Interviewer: A phenylalanine sits at the end of an exposed strand, close to a helix, in this thioesterase from Sphingomonadaceae. The target sequence is: MGLKDDPARLLRDRYPMRFTTRILYSDMDAFRHLNNGATGRYLEEGRADLNMTVFGEDCMIDPPGGLQLLFATVTIDFIKQAHYPGTVEIATGLTRIGGSSYIIAQAAFQHDVCFALGEAVMVKAIDGRPKALTDDEKARMEGLSIG

The starting minibinder, 94 residues long, is: SDDDDEIDAVIQYSSPSQTLVFYFNRNLRAIGVDVDVNEARFGAELVETSATIDEDGNVRILFDFSDGRRLTVDVEFDDSPDAFRFTERFEDVN

Predicted starting complex, target first:
């Protein structure tokens, strides 16, 4: 069973965060398809956007107080090929908010066709140790849940 | 009978970016997968890399770090020509 077995995951409008990126010529593989590593990097950018929304822009550059946002697991289901030239839209949202952990769900689209799905289990840590999400952080996360 | 699919793996290490690129030739297509080992260690040195292919042709790659953590990468192939699952997970193996 894969992430695509939940049809809601394929629906762009279910995701509160979205961004569009241009596929670079250097992102092609030898078969003129978008290479899978590029897809992974686009998904990571979407996770960065979510993390900055919840924890502040500095969390990615100069995290205060030893803050670390660590992944425990990142899963990508590659469904179809995407092609250069063109653009990709990355949709990002949350499916779970835990005590110190949260789950990011993502979808990648080209021409309104979902070609990849992502899921990341994230852990908030301070100096390498899990740290509880604050009430403010949880409140911001609730506004980012997949609907 | 159980080797009708050709699955080959070619592993290339890209330095100085410390990116490992794995190419799989499944059903006459090369499937490239990039693993950025810099993001996996946050100050820990990569000390060992190993790869296995199981009886179903699924690939597992292990990256062992000097601080006792392991990054496990699994590539699971589907019967669909363009579909596969790529999973990265961190674990403390000590």
């Amino acid at each position: 069973m894969g992430l695509k077995d939940d049809p809601a995951r394929l629906l762009r409008d279910r995701y509160p965060m979205r961004f569009t990126t241009r596929i670079l010529y250097s992102d092609m593989d030898a078969f003129r398809h978008l290479n899978n590593g590029a897809t992974g990097r686009y998904l990571e950018e979407g996770r960065a956007d979510l993390n900055m929304t919840v924890f502040g822009e500095d969390c990615m550059i100069d995290p205060p107080g030893g803050l670390q946002l660590l992944f425990a697991t990142v899963t990508i289901d590659f469904i179809k090929q995407a092609h250069y030239p063109g653009t990709v839209e990355i949709a990002t949202g949350l499916t779970r908010i835990g005590g110190s952990s949260y789950i990011i769900a993502q979808a990648a689209f080209q021409h309104d066709v979902c070609f990849a799905l992502g899921e990341a289990v994230m852990v908030k840590a301070i100096d390498g140790r899990p740290k509880a999400l604050t009430d403010d952080e949880k409140a911001r996360m609730e506004g980012l849940s997949i609907g | 009978s159980d080797d009708d699919d050709e699955i080959d793996a070619v592993i290339q290490y890209s330095s100085p970016s410390q990116t490992l690129v794995f190419y799989f030739n499944r059903n006459l297509r090369a499937i490239g997968v990039d693993v950025d080992v810099n993001e996996a260690r946050f100050g820990a040195e990569l000390v060992e890399t190993s790869a296995t292919i199981d009886e179903d042709g699924n690939v597992r790659i292990l990256f062992d770090f000097s601080d006792g953590r392991r990054l496990t990468v699994d590539v699971e192939f589907d019967d669909s020509p363009d579909a596969f699952r790529f999973t990265e997970r961190f674990e403390d193996v000590n």

How do they meet?

Designer: That phenylalanine is the target's F78. Binder residues 84 to 90 pair backbone to backbone with its strand, with F84 and F86 against target F78, and F90 against target F71. All structures and binding changes here are computed predictions, not measurements.

Interviewer: Does D82->Y sacrifice predicted binding strength?

Designer: No, predicted strength is preserved. Aspartate and tyrosine both rest against target Q81 from this binder loop, and D82 stays.

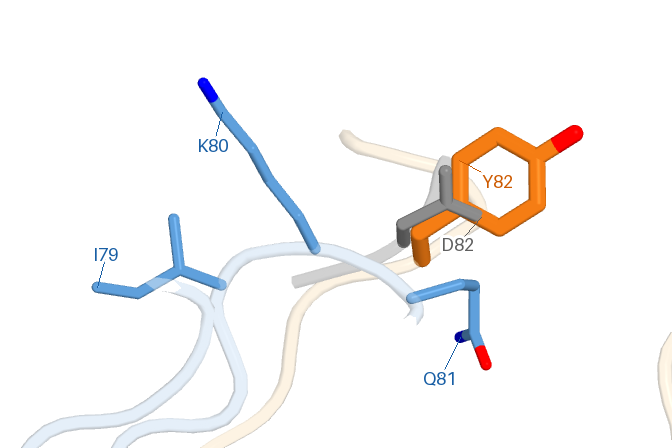
D82->Y, with the old side chain in gray, the new one in orange, and target I79, K80 and Q81 in blue. Throughout, dashed lines are the polar contacts of just the one model drawn; a bond that most other predictions lack is treated as absent in the text.

Interviewer: What is the expected impact of F86->L on binding strength?

Designer: Predicted strength is essentially unaffected. Leucine keeps the backbone hydrogen bond to target I76 and the contact with F78, while binder F42 comes against target F71. A smaller hydrophobic side chain seems sufficient, but it is not adopted.

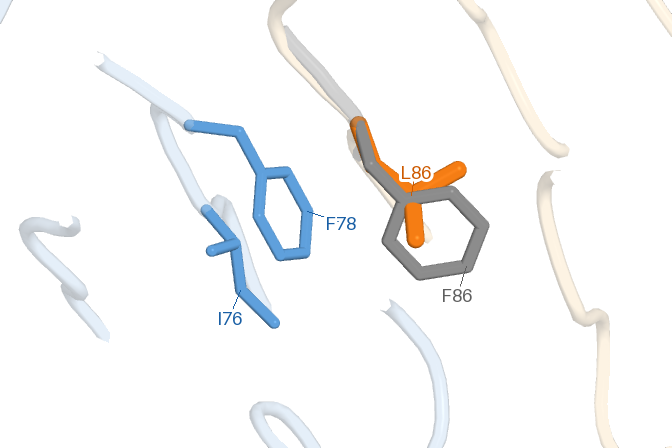
F86->L beside target I76 and F78.

Interviewer: Is the modelled interaction likely to be reinforced by F84->L/R89->L?

Designer: No, it is predicted to be undermined. In the starting design, F84 touches target N36 and F78, and R89 lies against target T73. This design cannot be placed reliably, so its contacts are unknown, and neither substitution can be blamed alone.

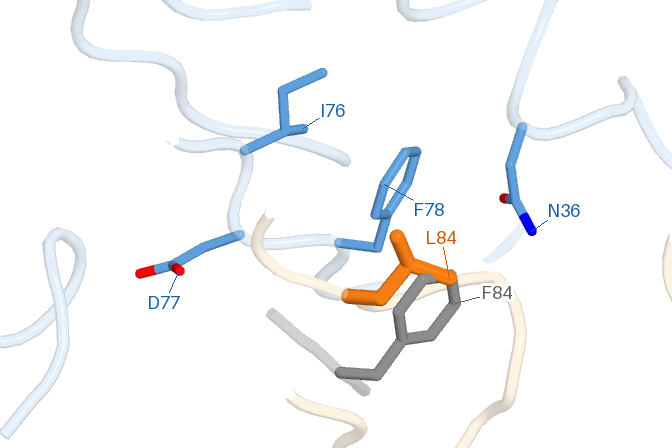
F84->L laid onto the earlier design's pose, with target N36, I76, D77 and F78.

Interviewer: Could F84->M/F86->G give the binder a tighter predicted hold?

Designer: No, a far looser hold is predicted, with no dependable binding arrangement. Both rings that meet target F78 are removed. Glycine also tends to destabilize strands, which may add to the cost.

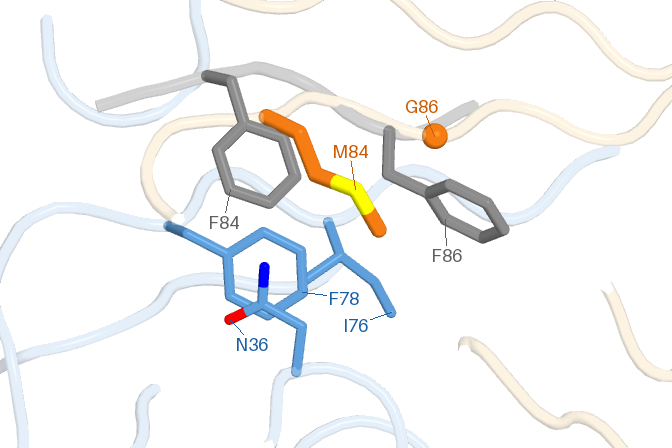
F84->M/F86->G with target N36, I76 and F78.

Interviewer: Does F90->L sacrifice computed binding strength?

Designer: No, computed strength improves, and this becomes the best design so far. Like phenylalanine, leucine leans on target F71 and makes a backbone hydrogen bond with A72. It may fit this end of the strand more comfortably, but the unchanged contacts do not explain the gain.

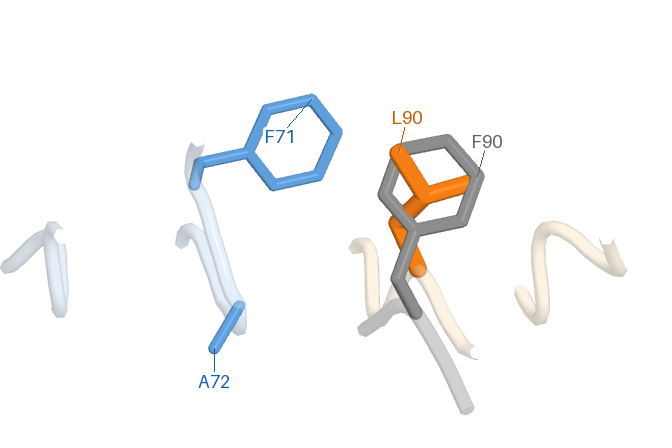
F90->L beside target F71 and A72.

Interviewer: With L90 carried forward, how does E88->I/R89->I affect predicted binding?

Designer: Predicted strength decreases. I88 keeps the backbone bond to target V74 and adds contact with F71, but I89 only grazes target T73, where arginine sits snugly. The binder shifts, and its D78 forms a salt bridge with target K4. New contacts need not mean a better interface.

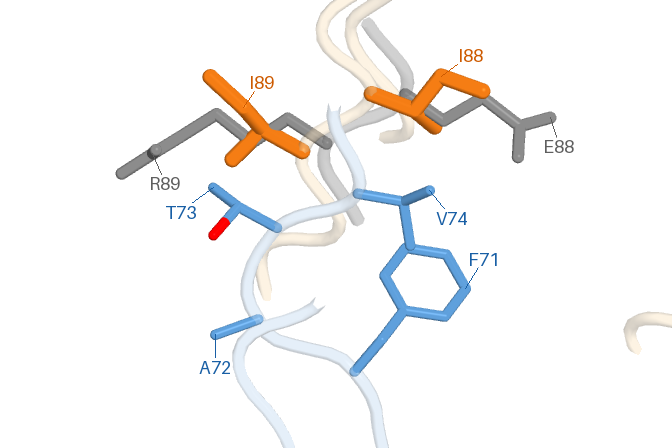
E88->I/R89->I with target F71, A72, T73 and V74.

Interviewer: Is E76->Q/E88->D likely to reinforce the modelled interaction?

Designer: No, it is predicted to be severely undermined, and no reliable pose emerges. Beforehand, binder E76 has no consistent target contact, while E88 pairs with the backbone of target V74. Aspartate favors strands less than glutamate does and might disturb that pairing, though the two substitutions are not separated.

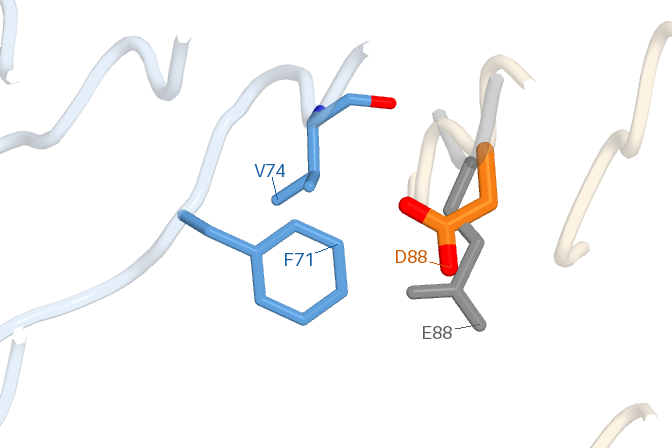
E88->D beside target F71 and V74.

Interviewer: Could D82->Y tighten the expected hold now that L90 is present?

Designer: No, the expected hold stays similar. Aspartate brushes target F78, I79 and Q81, and tyrosine brushes F78 and I79. Neither engages firmly, and the best design so far keeps D82.

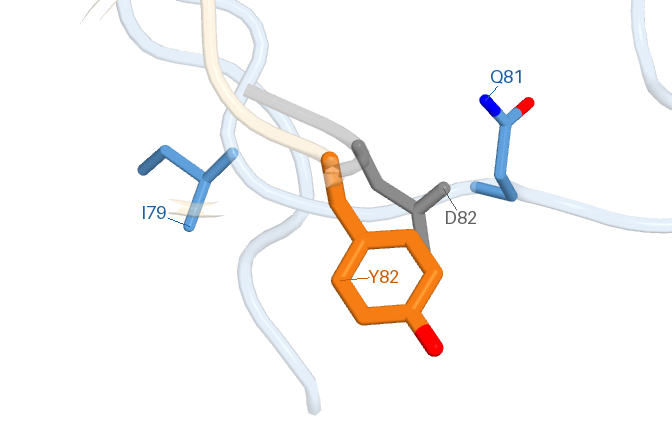
D82->Y with target I79 and Q81.

Interviewer: Does A30->V/A83->D cost any predicted strength?

Designer: Yes, predicted strength is sacrificed. A30, in a binder loop, rests on target F31, and valine loses that contact. On the pairing strand, position 83 trades light contact with target F78 and I79 for a salt bridge to K4. The binder shifts, bringing its Y13 against target N36 and G37 and its P16 against target R41, but these gains apparently do not compensate.

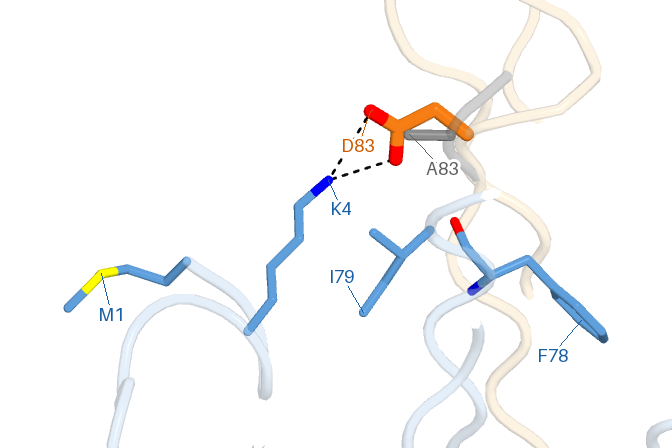
A83->D with target M1, K4, F78 and I79.

Interviewer: What does S14->Q/D82->Y do to computed binding strength?

Designer: Computed strength increases greatly, making this the best design so far. S14, on the binder's first strand, has no lasting target contact, whereas Q14 makes a backbone hydrogen bond to target N35. Y82 now makes one to target N36 and lies against Q81. Binder Q12 also bonds to target N35, and binder Y13 settles on N36 and G37 in the target's helix.

Since D82->Y alone changes little, S14->Q makes the difference here, perhaps by seating the first strand against the helix. Whether it would do so with D82 is unknown.

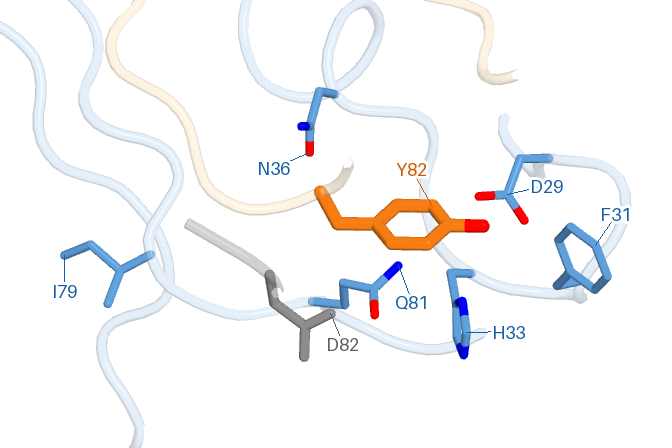
D82->Y with target D29, F31, H33, N36, I79 and Q81.

Interviewer: With Q14, Y82 and L90 in place, is P16->L/R89->K likely to reinforce the modelled interaction?

Designer: No, the prediction leaves it about as is. Leucine in the binder loop meets target R41 as proline does, and lysine skims target A72 and T73 as arginine does. Binder I11 gains contact with target F31, but neither substitution is kept.

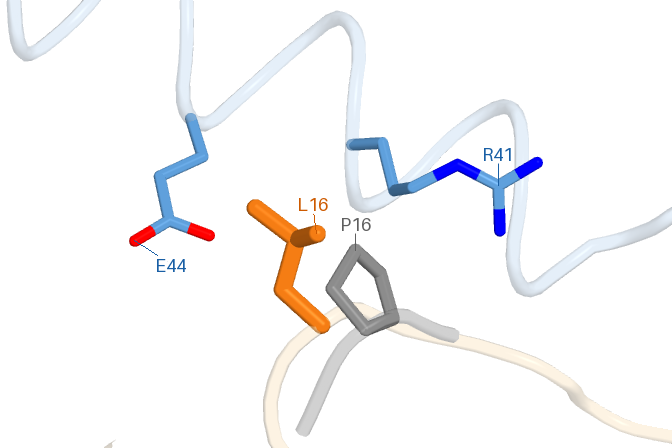
P16->L beside target R41 and E44.

Interviewer: Could Q12->H/F84->V give a tighter predicted hold?

Designer: No, the predicted hold is looser. H12 retains the backbone bond to target N35. V84 still pairs with and touches target F78 but no longer reaches N36. Binder Y82 and R85 lose their hydrogen bonds to target N36 and M1 respectively, and binder E88 leaves target F71. Valine may be too short to span strand and helix, although histidine could contribute.

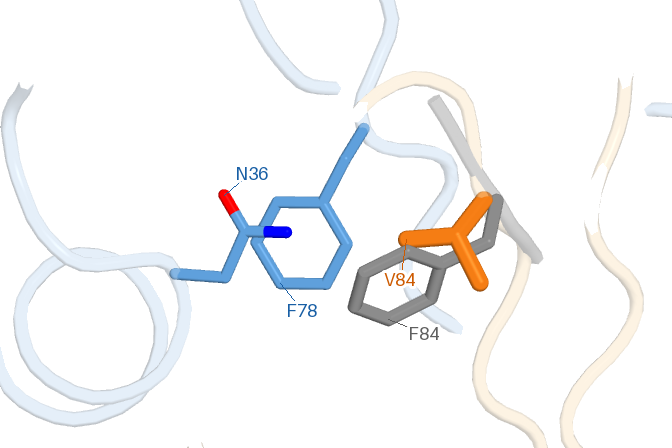
F84->V with target N36 and F78.

Interviewer: Does Y13->I/Y82->T sacrifice modelled binding strength?

Designer: Yes, a great deal of modelled strength is lost. Y13 covers target N36, G37 and F78, while isoleucine scarcely reaches the first two. T82 keeps contact with target Q81 but loses the bond to N36. Binder Q12 and Q14 both release target N35, though Q14 gains a backbone bond with target G37. Either ring, or both, may help position this region.

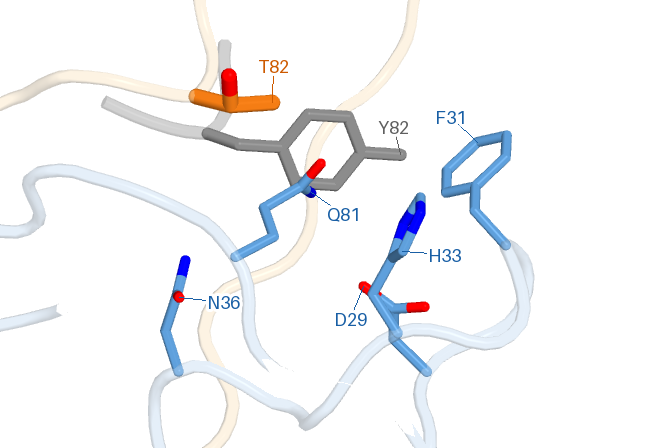
Y82->T with target D29, F31, H33, N36 and Q81.

Interviewer: What is the expected impact of Q14->S/T87->I?

Designer: Expected binding strength decreases sharply. Position 87 only brushes target T73, V74 and T75 with either side chain. Serine loses the bond to target N35, as does binder Q12, and Y13 leaves target N36 and G37, while binder A30 returns to target F31. This reverses contacts that arrive with Q14, so serine is the likelier cause, though it is not isolated.

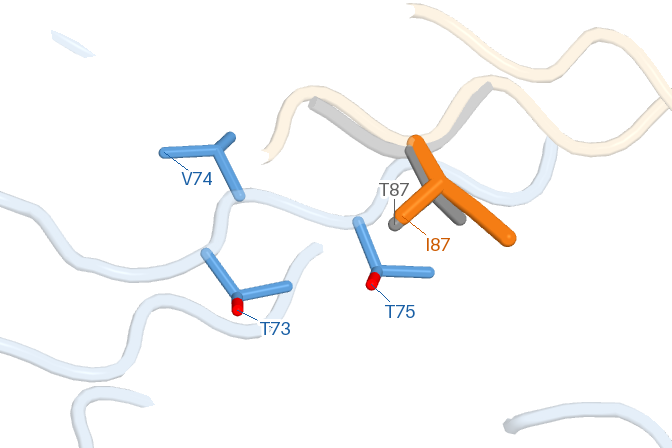
T87->I with target T73, V74 and T75.

Interviewer: Is Y13->T/A83->L likely to reinforce the predicted interaction?

Designer: No, it is predicted to be greatly weakened. L83 gains firmer contact than alanine, lying against target I79 and K80. T13, however, only grazes target N35, N36 and G37 and misses F78. Binder Q14 loses its bond to target N35, and binder F86 and E88 come away from target F78 and F71 respectively. Losing the ring at 13 plausibly matters, but leucine's share is unresolved.

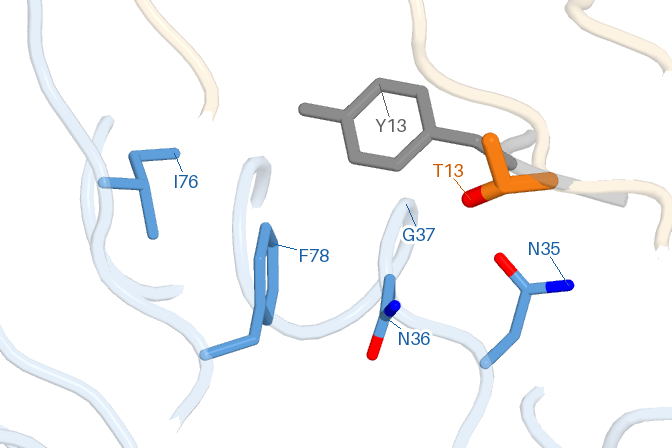
Y13->T with target N35, N36, G37, I76 and F78.

Interviewer: Which design comes out best overall?

Designer: S14->Q/D82->Y/F90->L, which has a confidently modelled interface and is predicted to bind far better than the start. Its sequence is: SDDDDEIDAVIQYQSPSQTLVFYFNRNLRAIGVDVDVNEARFGAELVETSATIDEDGNVRILFDFSDGRRLTVDVEFDDSPYAFRFTERLEDVN

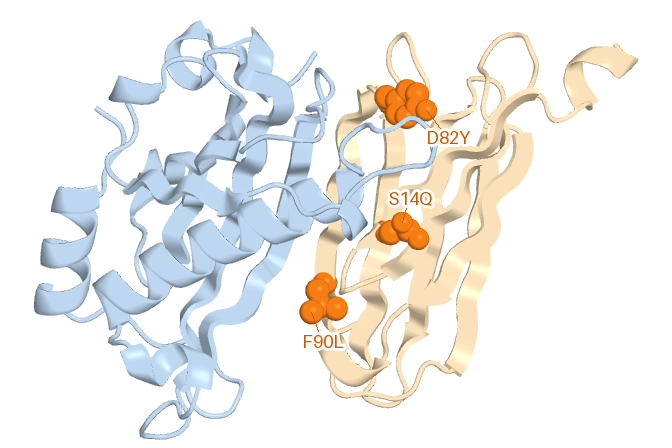
The whole final complex, with the target in pale blue, the binder in pale orange, and side chains that differ from the start as orange spheres.

Interviewer: So what does this target want from a binder?

Designer: The predictions favor two adjoining grips. One is a strand whose positions 84, 86, 88 and 90 pair with the backbones of target F78, I76, V74 and A72. They favor phenylalanine at 84, reaching both target N36 and F78, phenylalanine or leucine at 86, glutamate at 88, and leucine at 90 against target F71.

The other grip is around the start of the target's helix. There they favor glutamine at binder position 14, backbone bonds from 12 and 14 to target N35, and tyrosines at 13 and 82 engaging target N36.

Designs with smaller side chains at 13 or 84, serine at 14, glycine at 86 or aspartate at 88 fare worse in the predictions. So do those that add a salt bridge or hydrophobic contact while disturbing existing contacts. These warnings come from paired substitutions, so they apply most firmly to the combinations.